Side-chain substitutions in a nanobody against anaphase-promoting complex subunit 2

A largely helical surface rich in methionine, leucine and phenylalanine poses a double problem: a binder must cover the nonpolar side chains closely while also satisfying the polar groups among them, here including an asparagine and an arginine. This site belonged to an anaphase-promoting complex subunit 2 C-terminal domain-containing protein from Protostomia. All structures and binding effects described here were computed rather than measured.

The target sequence, possibly a single domain of the protein, was: MFASQVFWSYILGMLTNLGGLSLDRIHSMLRMFALGGVSEAGECTRQQLRHFLEGKLREGQLICEDDLYKLP

The starting nanobody, numbered sequentially rather than by an antibody scheme, was: EVQLVESGGGQVETGGSLRLSCQASGSTSSIGMYAWFRQRPGKEREFVATIYVKTGTTTYGSSVKGRFTISRDNAKSTVYLQMNSLKPEDTAVYYCYAFSYRGDSWGQGTQVTVSS

Predicted starting complex, target first:
């Protein structure tokens, strides 16, 4: 499985600290952390990330306003 | 625009220490995160450490964890990388990075050379 718990923890950290972020910004930051060997999640495509975030929107754990993902 | 200038690089023996500095200027109030990256000879640029401005939360690359410490001086818009227990493998150009809500910025880099 795409290590969703690891991705989610990084995304939570980003949104807590940086506020709303676009898909592309979240994607680039996840890849940045992966290049440093911080995560075992491996490479994540933009489409995989979009699908993951759509799931979090449906579950109510995120909101999206003006193409920026935010914590409720 | 944000400009970043690194300093503090140089040559040091194995086991030694160096402290890198990164001075940010320009639209610094928009910066949410600072980071250090490095590029070792013949390798791609790799993540070293990050610090979030809002919470002070830090994250480290696995090869430097326990030896390097990132910190920030809020009043001076300055970010530091304290590098202890240096190894020849740490020889690289070190780059300061800043993320702002308007975009990201990179410094020009500072050379660190660790001799045996």
């Amino acid at each position: 499985m795409f290590a969703s718990q690891v991705f989610w923890s990084y995304i939570l950290g980003m949104l807590t600290n940086l506020g709303g972020l676009s898909l592309d910004r979240i994607h680039s930051m996840l890849r940045m952390f992966a290049l440093g060997g911080v995560s075992e999640a491996g490479e994540c495509t933009r489409q995989q990330l979009r699908h993951f975030l759509e799931g979090k929107l449906r579950e109510g754990q995120l909101i999206c306003e003006d193409d920026l993902y935010k914590l409720p | 625009e944000v400009q970043l200038v690194e300093s503090g690089g140089g040559q040091v023996e194995t086991g030694g220490s160096l402290r890198l500095s990164c001075q940010a200027s320009g639209s610094t109030s928009s910066i949410g995160m600072y980071a250090w990256f490095r590029q070792r000879p013949g390798k791609e640029r790799e993540f070293v450490a990050t610090i979030y401005v809002k919470t002070g939360t830090t994250t480290y690359g696995s090869s430097v964890k326990g030896r390097f410490t990132i910190s920030r001086d809020n009043a001076k818009s300055t970010v530091y990388l304290q590098m202890n227990s240096l190894k020849p493998e740490d020889t690289a150009v070190y780059y300061c990075y800043a993320f702002s809500y308007r975009g990201d910025s990179w410094g020009q880099g500072t050379q660190v050379t660790v001799s045996s």

In this first baseline, the binder's CDR2 loop met target T16, N17 and L18 through Y52, K54 and T55, and target F33 through T50. In CDR1, M33 lay against target M29 and M32. In CDR3, F99 covered target L18, L21, R25 and M29, while framework residues F37 and F47 together reached target M32, F33, G36 and V38.

When K54Q was modeled in CDR2, the complex was destabilized. The lysine had hydrogen-bonded to the backbone of target T16 and rested against N17. Glutamine only grazed N17, and binder T55 lost its backbone hydrogen bond to that residue, so the cost may have come from a wider loosening of the loop.

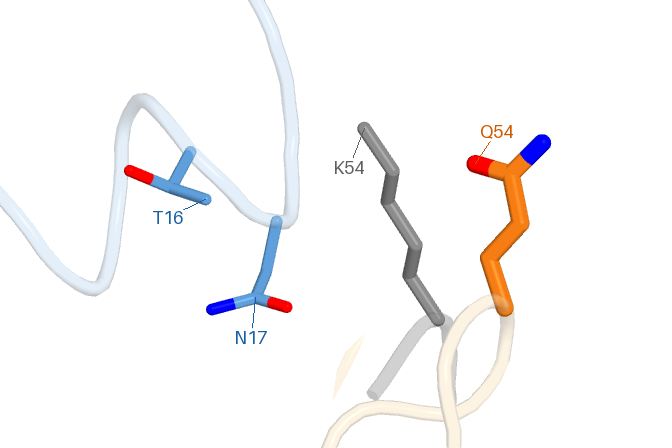
K54Q beside target T16 and N17, with the old side chain in gray, the new one in orange and target residues in blue. Throughout, dashed lines are the polar contacts of just the one model drawn; some don't hold up in repeat predictions, and the text doesn't count them.

For Y101S in CDR3, the model expected binding to hold. Neither tyrosine nor serine made a consistent contact with the target, suggesting that the ring had contributed little. The baseline stayed as it was.

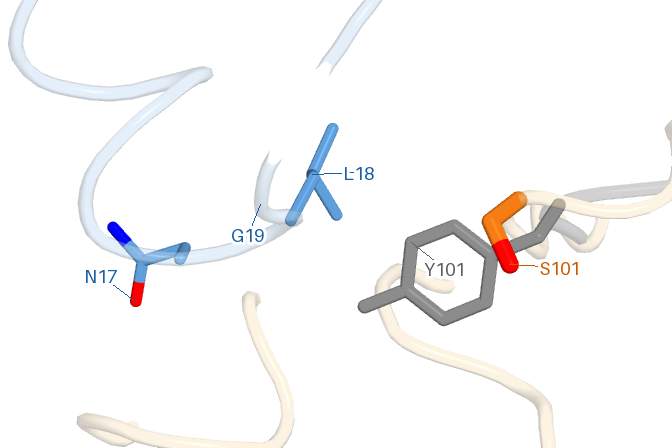
Y101S with target N17, L18 and G19.

Introducing Y52W into CDR2 decreased the predicted affinity. Tyrosine had lain against target N17 and L18, whereas the larger indole met G13, M14, N17 and F33 and left L18. Binder W106 gained contact with target M32, but binder T55 stopped packing against N17. Reaching more of the target did not amount to a better fit.

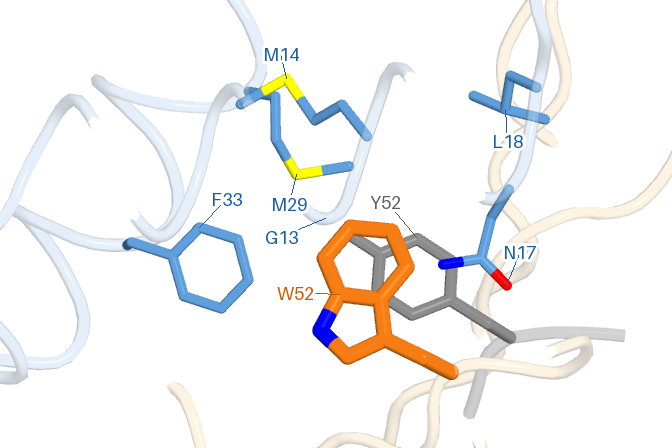
Y52W with target G13, M14, N17, L18 and F33.

Our model suggested that Y101A did not affect recognition of the target. Alanine brushed target G20, L21 and R25 where tyrosine had had no lasting partner, but such faint contact apparently added little, and the substitution was not kept.

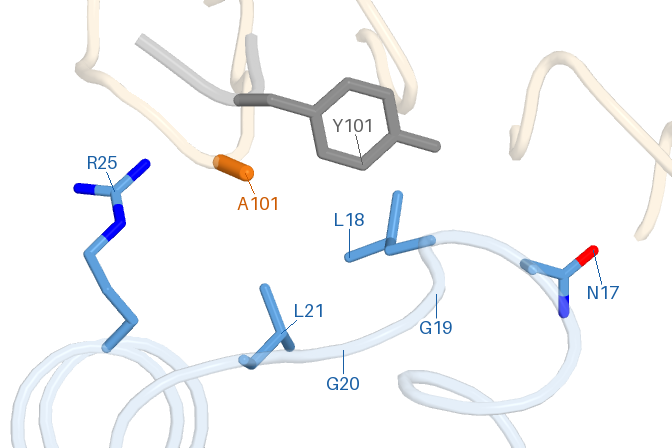
Y101A with target G20, L21 and R25.

As a variant of the baseline, Y52I was predicted to be a far weaker binder. The mutant could not be placed reliably on the target, so there were no new contacts to interpret. Possibly a beta-branched side chain, bulky near the backbone, was a poor replacement for the flat ring against target N17 and L18.

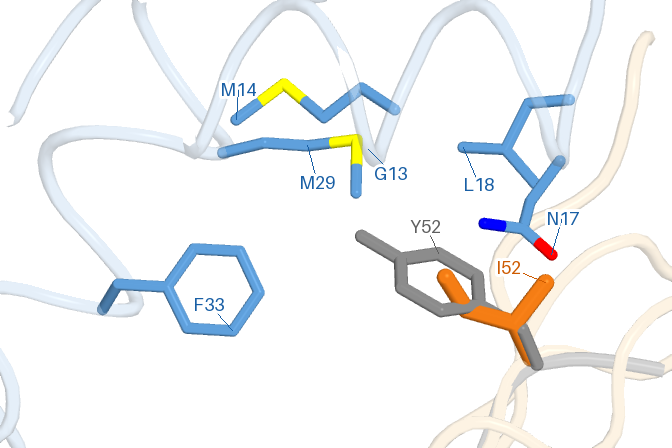
Y52I laid onto the earlier design's pose, near target N17 and L18.

With T58K engineered into CDR2, the target was expected to find the binder an essentially unchanged partner. Neither residue engaged the target consistently, so the added positive charge had no evident partner there. Threonine was retained.

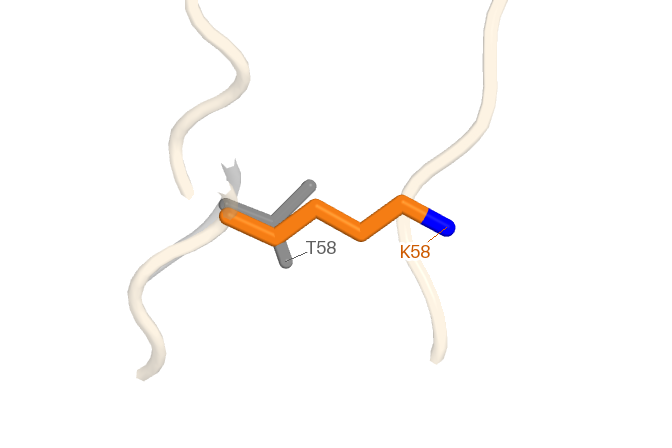
T58K, with no target residue close enough to be drawn.

When K54H was modeled, the complex was greatly destabilized. Lysine had engaged target T16 and N17, but the histidine mutant yielded no trustworthy binding arrangement. A short, rigid imidazole may have suited this spot poorly, though no contacts were available to support that idea.

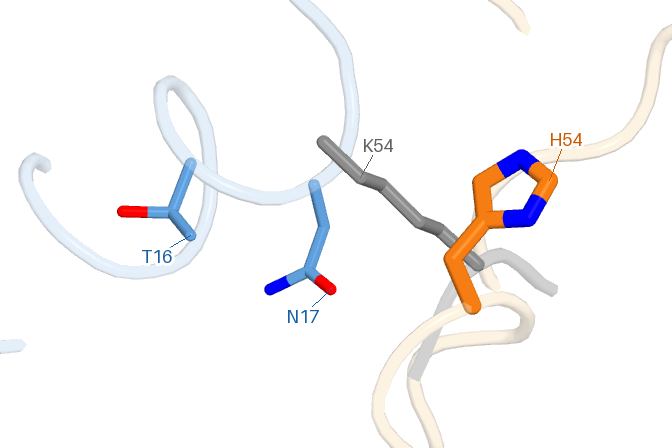
K54H with target T16 and N17.

For Y52F, the model expected binding to fall. Phenylalanine kept target N17 but exchanged L18 for G13 and M14, while binder W106 picked up target M32. Only the hydroxyl had been removed, so that group may have helped position the ring, although no hydrogen bond from it to the target was identified.

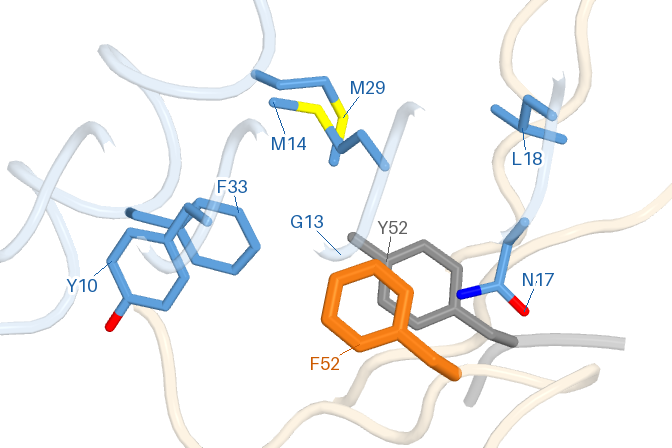
Y52F with target G13, M14, N17 and L18.

Introducing Y101G left the predicted affinity about the same. Glycine, like tyrosine, formed no persistent target contact. The neighboring binder residue S100 lost its backbone hydrogen bond to target R25, which suggested that this bond was dispensable. The mutant was not carried forward.

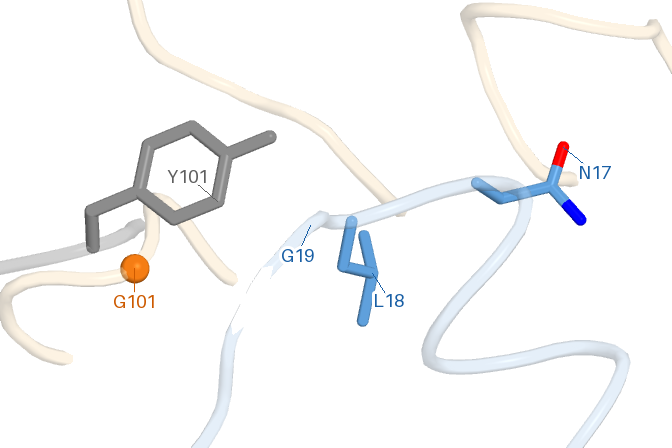
Y101G with target N17, L18 and G19.

Our model suggested that Y52L hindered recognition of the target. Leucine touched target G13 and N17 but not L18, and binder T55 lost a hydrogen bond and its packing with N17. A new backbone hydrogen bond from binder G103 to target R25, and contact between binder W106 and target M32, did not compensate. Hydrophobicity alone seemed insufficient at position 52.

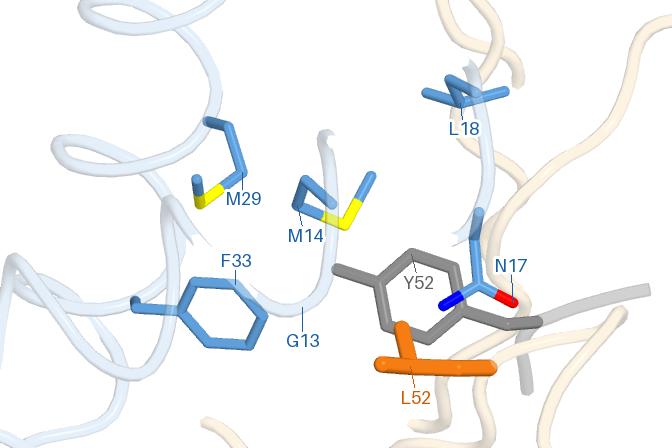
Y52L with target G13, N17 and L18.

As a variant of the baseline, T50M in CDR2 was a stronger predicted binder. Both residues leaned on target F33, but methionine's longer, flexible, nonpolar chain plausibly fitted the aromatic ring better. A backbone-to-backbone hydrogen bond also appeared between binder framework S62 and target G36. This mutant became the baseline.

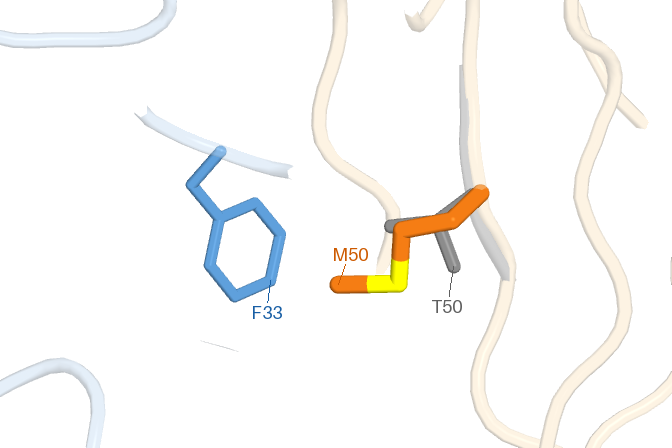
T50M with target F33.

With Y52F engineered into this new baseline, the target was expected to find it a looser partner. Tyrosine now contacted target G13, N17 and L18, and phenylalanine kept them all while adding M14. Loss of L18 therefore could not be the general explanation at this position. The missing hydroxyl was the common feature, though the contacts did not reveal its role.

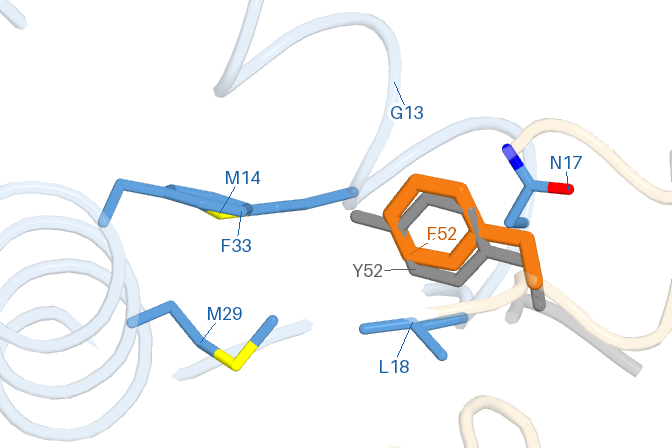
Y52F with target G13, M14, N17 and L18.

When T59G was modeled in CDR2, the stability of the complex was essentially unaffected. In this baseline threonine touched target V38, and glycine gave up that contact, implying that it had been worth little. The baseline kept its threonine.

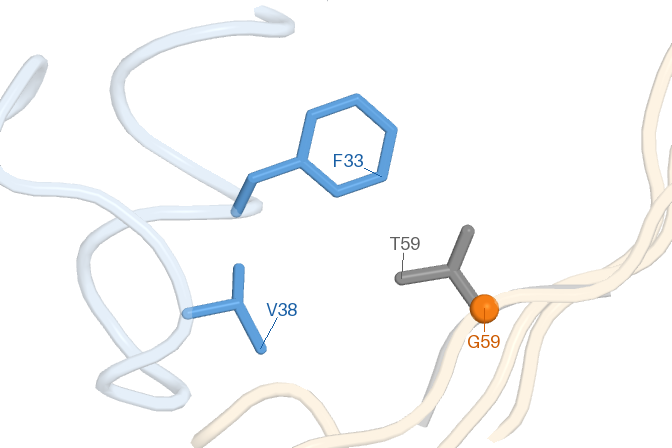
T59G with target F33 and V38.

For M33Y in CDR1, the model expected binding to rise. Methionine had by now been resting on target M29 alone, whereas tyrosine spanned both L18 and M29, probably covering more nonpolar surface with its broad ring. Binder S62 also gained contact with target G37, although binder F47 left target G36 and binder S100 lost its backbone bond to target R25. M33Y joined T50M in the baseline.

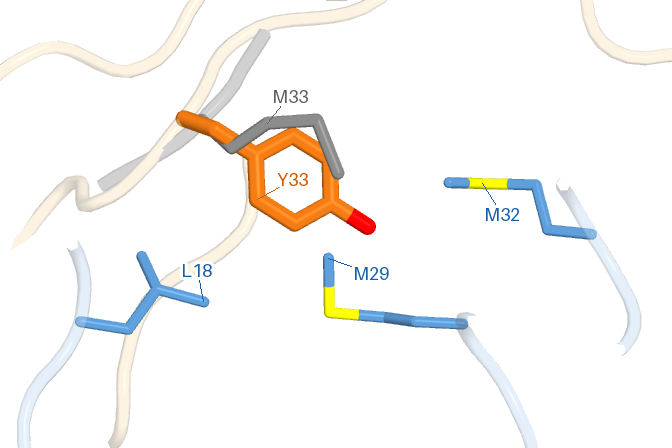
M33Y with target L18, M29 and M32.

Introducing T59F increased the predicted affinity. Where threonine had reached only target V38, phenylalanine also met Y10 and F33, plausibly forming a small aromatic cluster. Binder F47 regained target G36 and gave up target F33. A position that had tolerated losing its side chain could thus still profit from a larger one, and T59F was carried forward.

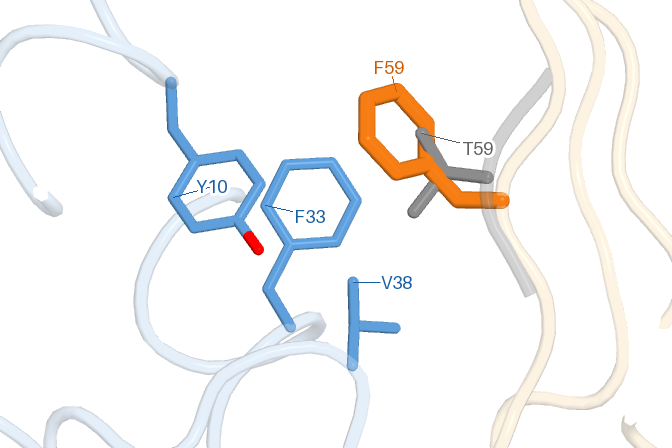
T59F with target Y10, F33 and V38.

Our model suggested that T55D in CDR2 made no real difference to recognition. Aspartate preserved threonine's packing and its backbone and side-chain hydrogen bonding with target N17. Either residue can offer an oxygen to an asparagine amide, which may explain the equivalence. Threonine stayed.

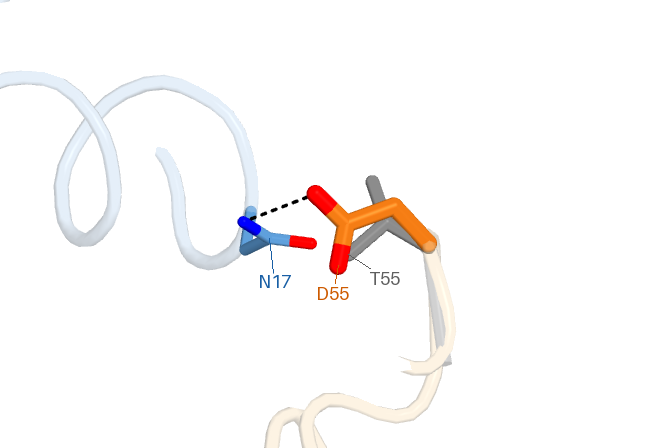
T55D with target N17.

As a variant of the baseline, K54L was predicted to be about equally effective, and it was not adopted. Leucine lost the hydrogen bond to the target T16 backbone but still lay against N17. Set beside the glutamine and histidine mutants, this suggested that aliphatic packing mattered more than charge or that bond, although those mutants had been made in an earlier baseline.

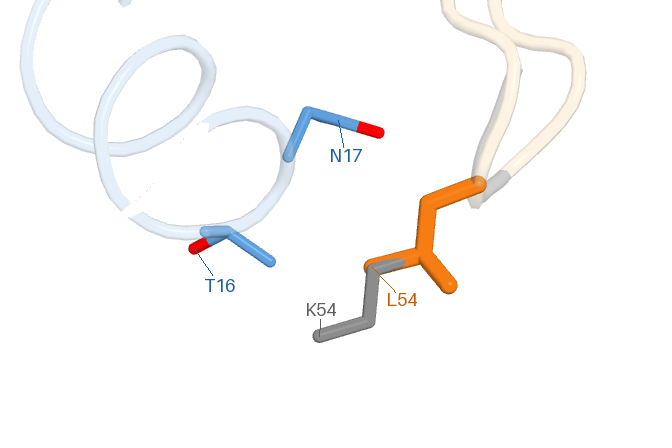
K54L with target T16 and N17.

With G32W engineered into CDR1, the target was expected to find the binder a far looser partner. Glycine had only skimmed target L18. Tryptophan settled against it, but binder F99 lost contact with target L21. The indole may have crowded the neighboring CDR3, or the loop may have needed glycine's backbone freedom.

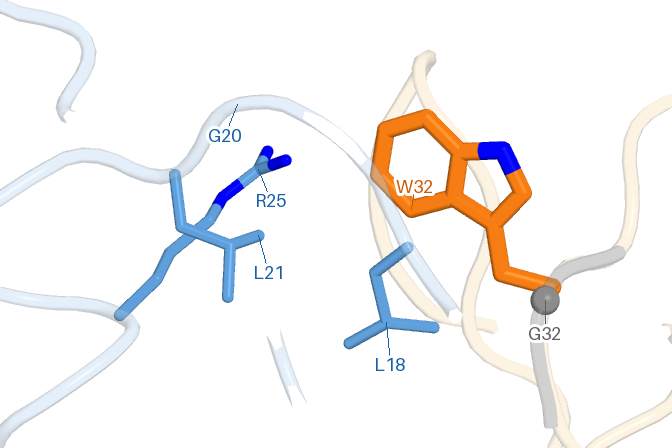
G32W with target L18, G20, L21 and R25.

The best design overall combined T50M, M33Y and T59F. Its interface was modeled with confidence, and it was predicted to bind far better than the starting nanobody.

Its sequence was: EVQLVESGGGQVETGGSLRLSCQASGSTSSIGYYAWFRQRPGKEREFVAMIYVKTGTTFYGSSVKGRFTISRDNAKSTVYLQMNSLKPEDTAVYYCYAFSYRGDSWGQGTQVTVSS

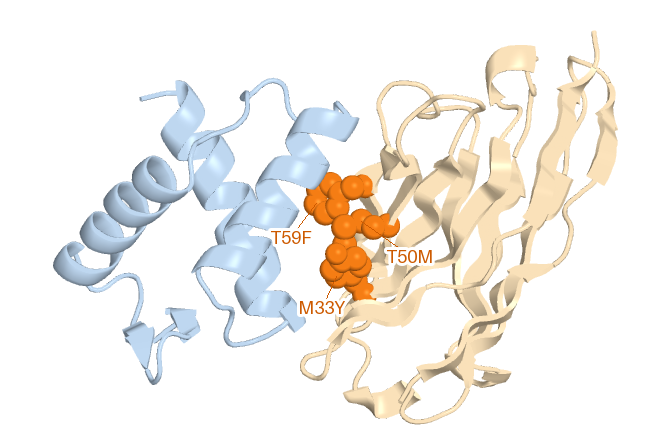
The whole final complex, with the target in pale blue, the binder in pale orange and the side chains changed by M33Y, T50M and T59F as orange spheres.

The predictions favored large nonpolar or aromatic side chains over the target's hydrophobic surface: binder Y33 on target L18 and M29, binder M50 on target F33, and binder F59 on target Y10, F33 and V38. Binder F37, F47 and F99 completed that cover, while binder S62 bonded to the target G36 backbone and binder D104 formed a salt bridge with target R25, though these supporting positions were never varied.

Around target N17, the predictions favored tyrosine specifically at binder position 52, an aliphatic stretch such as that of lysine or leucine at 54, and a small hydrogen-bonding residue such as threonine or aspartate at 55. They were indifferent to the substitutions tried at 58 and 101. They weighed against replacing Y52, even with another aromatic residue, against glutamine or histidine at 54, and against the bulk of tryptophan at 32.